Nanobody variants against a GIY-YIG nuclease family protein

The target, a GIY-YIG nuclease family protein from Eubacteriales (possibly one domain of it): MADKETKKQLISAYKERARTQAGGVYLIRNKENGRIFLDDAPDISAAENRFCFAQQTGSCVNIRLGKDWARYGGGAFEFEALETIDKNEDQTAAEFRDDLDVLKNMWLEKYDPAVLY

The starting nanobody, numbered sequentially along its chain: QVQLQESGGGLVQPGGSLRLSCAASGRTSNSLTMSWFRQAPGKEREFVATASSSGRVLFYADSVQGRFTVSRDNAKNTVYLQMNSLKPEDTAVYYCAIRVAGDSGVPEYYWGQGTQVTVSS

Backbone model:
């Protein structure tokens, strides 16, 4: 059986992993024309990983970017986390999705619709 | 189906304060955002403030930022709008709105009847 220190280490690692998996709002910016794609994600790190993988493989990360991804290449784009928010322990997935949606709409209001993908 | 009942409107002098309430009843278990809108005579309805389903994410129109505070008590299914430093241009009918998760995945919106706020000396 794990001793007292081993149990504390496991609990700490669990809490750290939960903290590093925050949700939030991010954008992907096309550096060539200044246009942005803005979206929410329940796990910002996962969203960034998907973006980085799409750049490495040449696959477009999102269909809305497809024309410009093909035109300028994935290397023309950059990922930026705008704001993060943790899910509360007593919050359902649907309730957390709603928090993320409101947060996304707040950020969308800060941008000219003409620059949004 | 959800019913919304607004209260707290009235006549107030410039610089004064009012607190609006909106209680939701009926099928509230699928409630998501609760929001405030307003409509002045001869103008289009405009957004004022929104509280996410948890009440943790709060969003305001630029015209009311810093003066109005939206909050929510989920135990009472009620959203509040604390309006401070009121100006004559805040005069409008204030509407409560609720977004719910629809059965088919399409969001459904319900609106209250509105409560009049008049800011005048």
């Amino acid at each position: 059986m794990a001793d007292k220190e081993t149990k504390k280490q496991l609990i700490s690692a669990y809490k750290e992993r939960a903290r590093t998996q925050a949700g939030g709002v991010y954008l992907i910016r096309n550096k060539e024309n200044g246009r942005i794609f803005l979206d929410d994600a329940p796990d910002i790190s996962a969203a960034e990983n998907r973006f980085c993988f799409a750049q490495q493989t040449g696959s477009c990360v999102n269909i809305r970017l497809g024309k410009d991804w093909a035109r300028y290449g994935g290397g023309a784009f950059e990922f930026e986390a705008l704001e993060t928010i943790d899910k509360n322990e007593d919050q359902t997935a649907a309730e957390f999705r709603d928090d993320l949606d409101v947060l996304k709409n707040m950020w969308l209001e800060k941008y000219d619709p003409a620059v949004l993908y | 189906q959800v019913q919304l009942q607004e209260s707290g409107g009235g006549l107030v002098q410039p610089g004064g304060s009012l607190r609006l309430s909106c209680a939701a009843s009926g099928r509230t278990s699928n409630s998501l955002t609760m929001s405030w809108f307003r409509q002045a005579p001869g103008k289009e309805r405009e957004f004022v403030a929104t509280a996410s389903s948890s009440g943790r994410v709060l969003f305001y129109a630029d015209s009311v930022q810093g003066r109005f505070t939206v909050s929510r008590d989920n135990a009472k299914n009620t959203v509040y709008l604390q309006m401070n430093s009121l100006k004559p241009e805040d005069t409008a009918v204030y509407y409560c709105a609720i977004r719910v998760a629809g059965d088919s995945g399409v969001p459904e919106y319900y609106w209250g009847q509105g409560t009049q706020v008049t800011v005048s000396s």

All structures here were computed rather than measured, as was every verdict on whether a swap strengthened binding, weakened it or left it alone.

1. Swapping the nanobody's L32->I in CDR1 and S52->P in CDR2 weakened the modelled interaction. Neither this variant nor the starting design settled reliably on the target, so contacts could not explain the loss. The starting design remained the current lead.

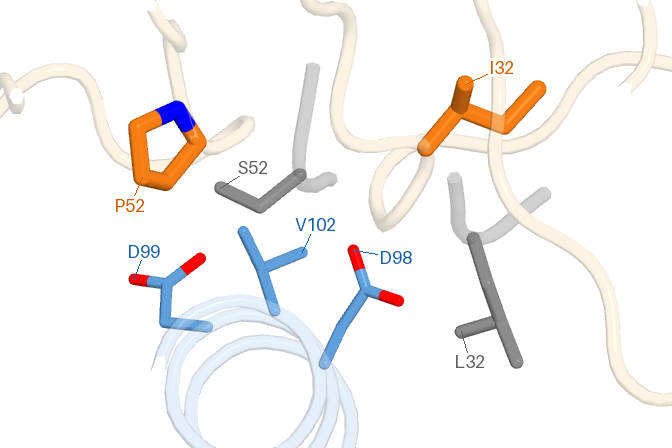
S52->P and L32->I with target D98, D99 and V102, showing old side chains in gray, new ones in orange and target residues in blue. The close-ups each come from a single predicted structure, whose polar contacts are dashed; the discussion ignores those that don't recur across predictions.

2. With L32->P alone, the modelled interaction was about the same. Proline restricts a loop's backbone far more than leucine does, but the binding position remained uncertain and the swap was not kept.

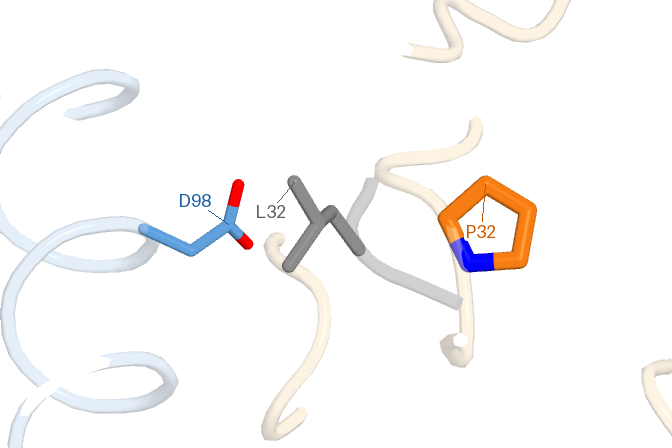
L32->P with target D98.

3. F59->P in CDR2 and R99->K in CDR3 together gave a weaker modelled interaction. The first removed an aromatic ring and a backbone NH, while the second conserved a positive charge. With no trustworthy pose, the loss could not be traced to either, and the variant was dropped.

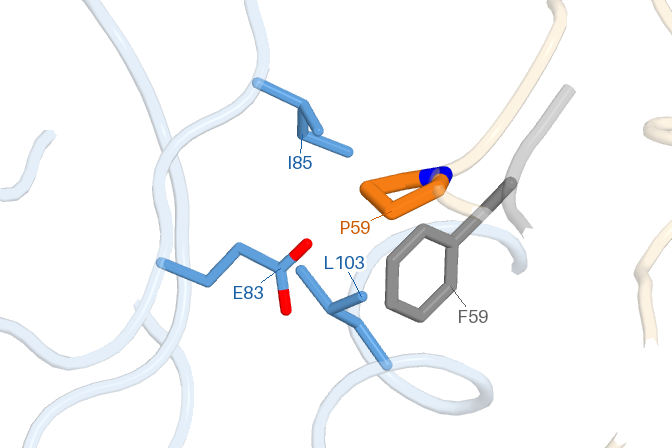
F59->P with target E83, I85 and L103, the old binder laid onto the new pose.

4. Pairing T50->V in CDR2 with R99->K made the modelled interaction stronger. A defined pose emerged, in which the nanobody's K99 formed a salt bridge with target D101 and V50 just brushed target V102. Lysine suits an acidic partner, and replacing threonine's hydroxyl with a methyl may suit the nonpolar neighbour. Arginine could also have supplied the charge, however, and neither swap was tested alone. Both were carried forward as the current lead.

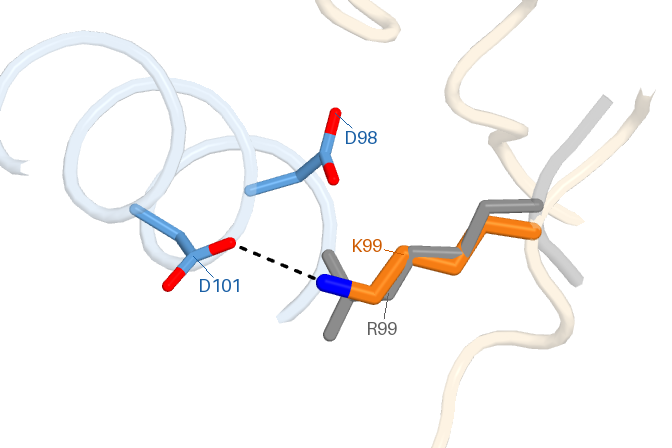
R99->K with target D98 and D101.

5. The CDR2 swaps R56->M and V57->W left the modelled interaction essentially unchanged. R56 had formed a salt bridge with target D99, hydrogen-bonded to Q91 and the D86 backbone, and rested against I85 and N88. Methionine made no lasting contact. Tryptophan kept valine's packing on target D99, V102 and L103 and also reached I85. Elsewhere, the nanobody's L32 settled against target A94, E95 and D98, while its T33 and S53 lost their hydrogen bonds to D98. Added packing may have offset the lost polar contacts, and the current lead stayed.

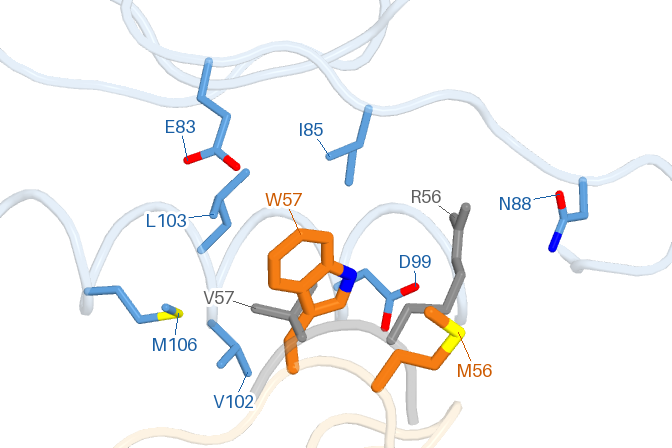
V57->W and R56->M with target I85, N88, D99, V102 and L103.

6. T33->R in CDR1, together with P107->Y in CDR3, strengthened the modelled interaction greatly. Threonine had only hydrogen-bonded to target D98. Arginine formed salt bridges with both D98 and D101, lay against D98 and V102, and hydrogen-bonded to D98 through its backbone. A long, positive side chain is well suited to two carboxylates about a helical turn apart. The nanobody's L32 and S53 gained packing around target E95, although K99 gave up its bridge to D101, S53 lost a hydrogen bond to D98 and R56 left I85. Position 107 had no persistent contact before or after, so the contacts pointed to R33, but an indirect effect of tyrosine could not be excluded. Both swaps entered the current lead.

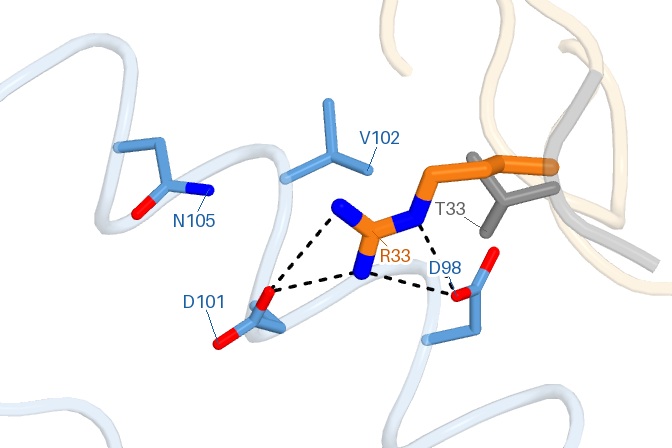
T33->R with target D98, D101, V102 and N105.

7. Combining L32->I with S52->G made the modelled interaction much weaker. Isoleucine packed on target E95 and D98, as leucine had. Serine had hydrogen-bonded to target D99 and packed against D99 and V102, whereas glycine only grazed D99. The nanobody's R33 and S53 also lost their backbone hydrogen bonds to D98, and new contacts from S53, R56 and K99 evidently did not compensate. Removing the serine side chain may have loosened CDR2 on the helix, though the swaps were not separated. The variant was discarded.

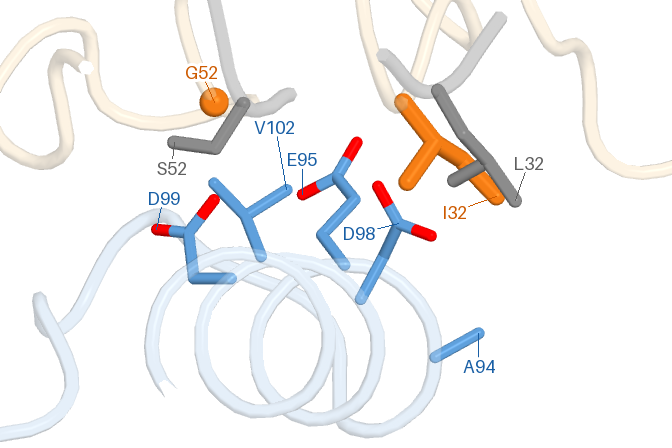
L32->I and S52->G with target A94, E95, D98, D99 and V102.

8. After R56->Y and F59->P, the modelled interaction was far weaker, and the nanobody could no longer be placed with confidence. R56 had linked target D99 to Q91 and the D86 backbone, while F59 had lain against target M106 and E109. Tyrosine cannot form the salt bridge, and proline lacks phenylalanine's broad face. Since methionine at 56 had been tolerated alongside W57 in an earlier lead, losing the arginine need not have been the cause. Neither swap was kept.

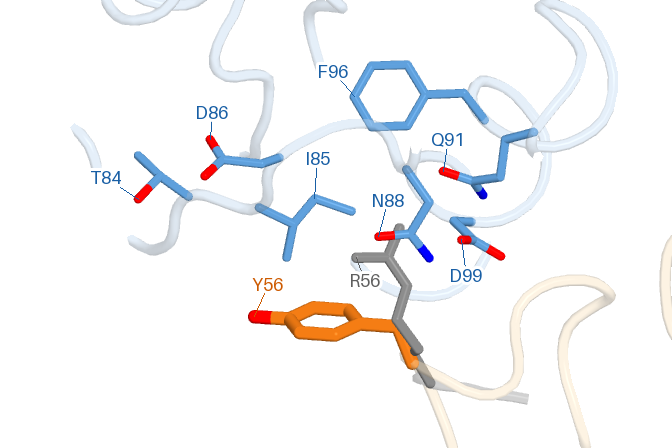
R56->Y with target D86, N88, Q91 and D99.

9. S52->Y with S54->L also weakened the modelled interaction sharply. Both CDR2 serines had hydrogen-bonded to target D99, with S54 using its backbone as well as its side chain. The variant had no dependable pose, plausibly because bulky side chains could not take the place of small hydroxyls gathered around a carboxylate. The current lead was unchanged.

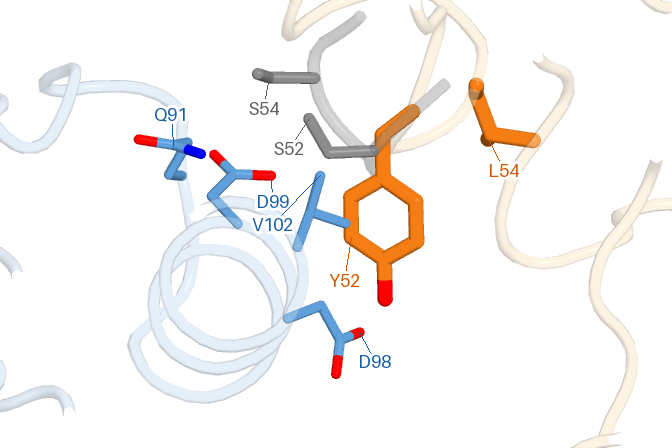
S52->Y and S54->L with target Q91, D98, D99 and V102.

10. On its own, S54->Q produced a weaker modelled interaction. In place of serine's hydrogen bonds to target D99, glutamine hydrogen-bonded to N88 and packed on Q91, both in a target loop. The neighbouring S53 lost its packing and backbone hydrogen bond to target D98. Polarity alone was apparently insufficient, and the longer side chain seems to have traded a close grip on the helix for less useful loop contacts. Serine was retained.

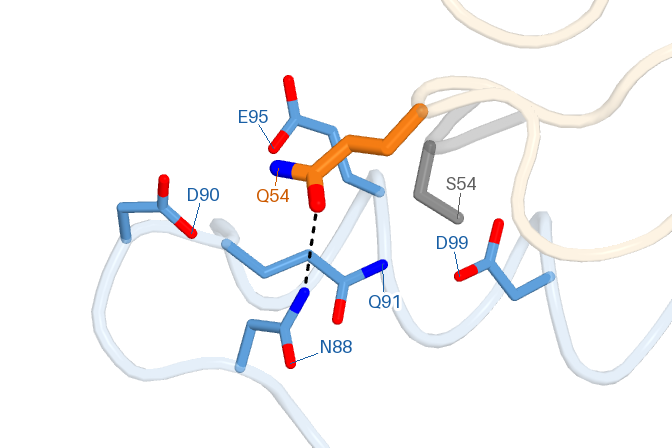
S54->Q with target N88, Q91, E95 and D99.

11. The single swap S52->I left the modelled interaction much weaker, with no convincing pose. Isoleucine might seem a good partner for target V102, but it cannot replace serine's hydrogen bond to D99, and its branched side chain probably crowded the site. The current lead stood.

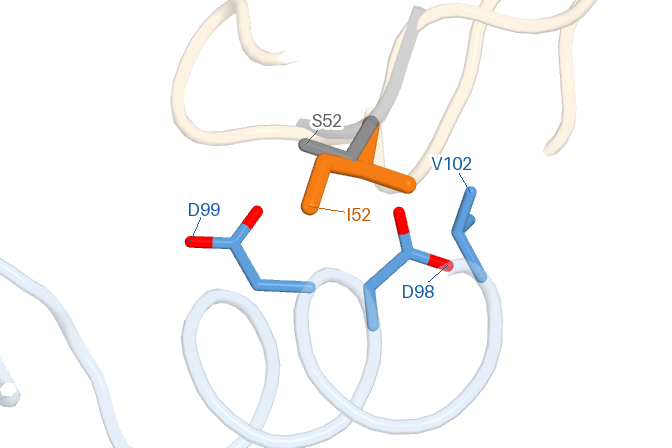
S52->I with target D98, D99 and V102, the variant laid onto the earlier design's pose.

12. With S53->A in CDR2, the modelled interaction grew stronger. Alanine preserved serine's packing on target E95 and D98 and its backbone hydrogen bond to D98, and it added a backbone hydrogen bond to D99. Unlike its neighbours at 52 and 54, this serine had been making no steady side-chain hydrogen bond to the target in the current lead. Shedding an unused hydroxyl may have let the backbone sit more snugly against the acidic helix. This variant became the current lead.

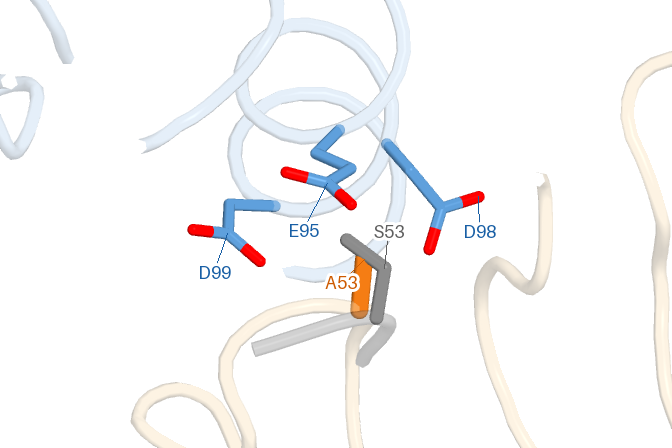
S53->A with target E95, D98 and D99.

13. S52->K and S54->D together gave a far weaker modelled interaction and no reliable placement. They replaced the serines that had hydrogen-bonded to target D99. Lysine had a complementary charge but was probably too long for the site, while aspartate would be expected to repel D99. Their separate effects were unresolved, and both were dropped.

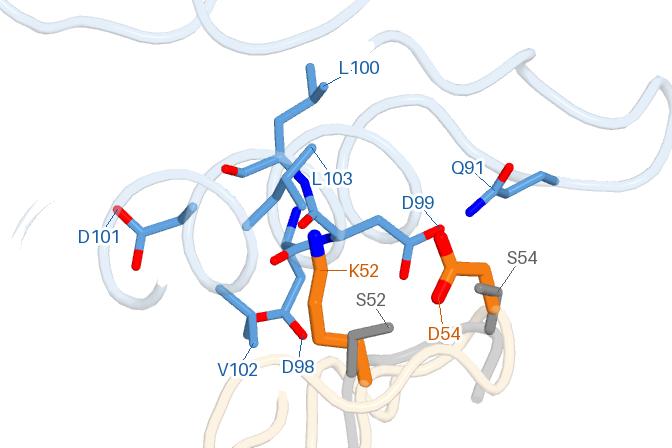
S52->K and S54->D with target Q91, D98, D99 and V102, the variant laid onto the earlier design's pose.

14. The modelled interaction weakened greatly with S52->L, and the pose again became uncertain. Leucine branches farther from the backbone than isoleucine, so branching position was unlikely to be the whole problem. Both add bulk beside target V102 and remove the hydroxyl that had bonded to D99. The swap was not adopted.

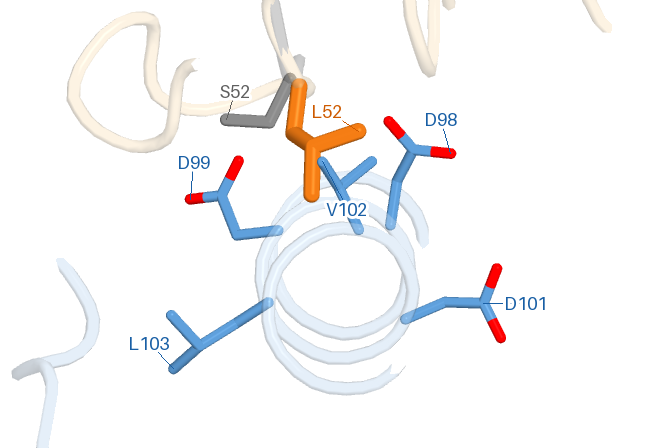
S52->L with target D98, D99, V102 and L103, the variant laid onto the earlier design's pose.

15. S52->Y, this time alone, made the modelled interaction much weaker and left no well-defined pose. Tyrosine thus needed no accompanying swap at 54 to be disruptive. It has a hydroxyl, but at the far end of a ring that presumably could not fit where serine had met target D99 and V102. The current lead kept its serine.

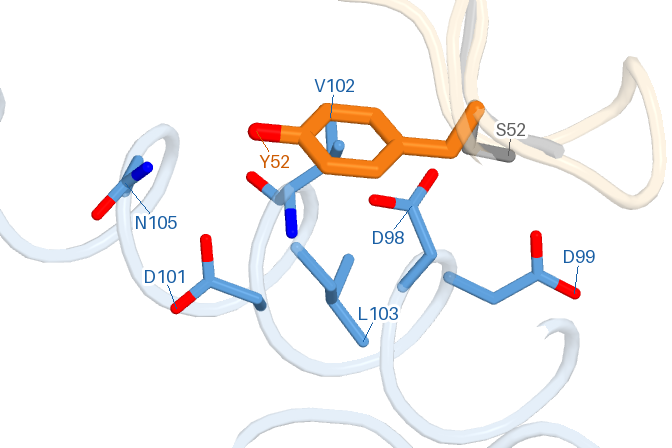
S52->Y with target D98, D99, V102 and L103, the variant laid onto the earlier design's pose.

16. Restoring the original residues with R33->T and Y107->P yielded a much weaker modelled interaction. Threonine only skimmed target D98 and V102, losing arginine's salt bridges to D98 and D101 and its backbone hydrogen bond. Tyrosine had merely brushed target R97, and proline made no stable contact. The nanobody's R56 regained target I85, but L32 left E95 and A53 lost its backbone bond to D99. The contacts again implicated R33, although the two positions had still only been changed together. The current lead was retained.

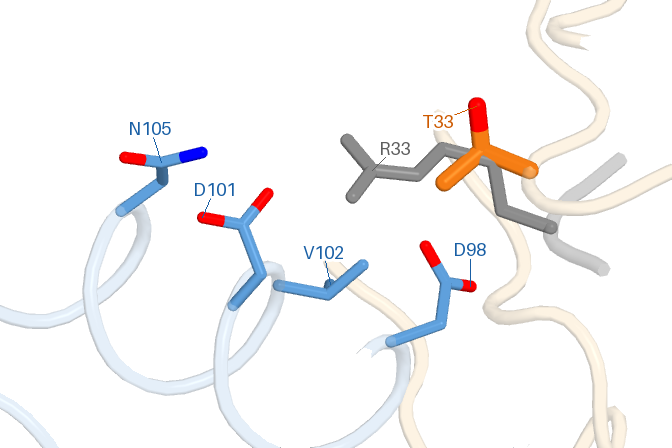
R33->T with target D98, D101, V102 and N105.

The best design overall was variant 12, carrying T33->R, T50->V, S53->A, R99->K and P107->Y. Its modelled interaction was far stronger than that of the starting design, and its interface was predicted with moderate confidence.

Its sequence: QVQLQESGGGLVQPGGSLRLSCAASGRTSNSLRMSWFRQAPGKEREFVAVASASGRVLFYADSVQGRFTVSRDNAKNTVYLQMNSLKPEDTAVYYCAIKVAGDSGVYEYYWGQGTQVTVSS

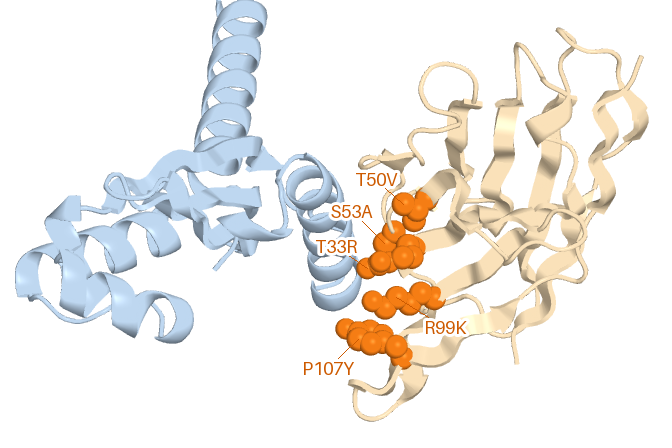
The whole final complex, with the target in pale blue, the nanobody in pale orange and side chains that differ from the start as orange spheres.

On this target, the predictions favor a binder that grips the acidic helical face from E95 to E109, chiefly through CDR1 and CDR2. Target D98 and D101 appear to want long, positive side chains: the nanobody's R33 bridged both, and K99 also paired with D98. Around target D99, the models prefer small residues, with serines at binder positions 52 and 54 supplying hydrogen bonds and alanine at 53 packing closely while its backbone bonds to D98 and D99.

Nonpolar side chains completed the predicted interface, with the nanobody's L32 on target A94, E95 and D98, V57 on D99, V102 and L103, and F59 on M106 and E109. R56 tied target D99 to the neighbouring loop, though it looked replaceable when position 57 was tryptophan.

Above all, the predictions argue against bulk at binder position 52, where isoleucine, leucine and tyrosine were each very damaging alone. They also disfavor lengthening S54 to glutamine. With less certainty, because these swaps came in pairs, they disfavor glycine, proline or lysine at 52, leucine or aspartate at 54, proline at 59 and giving up the arginine at 33.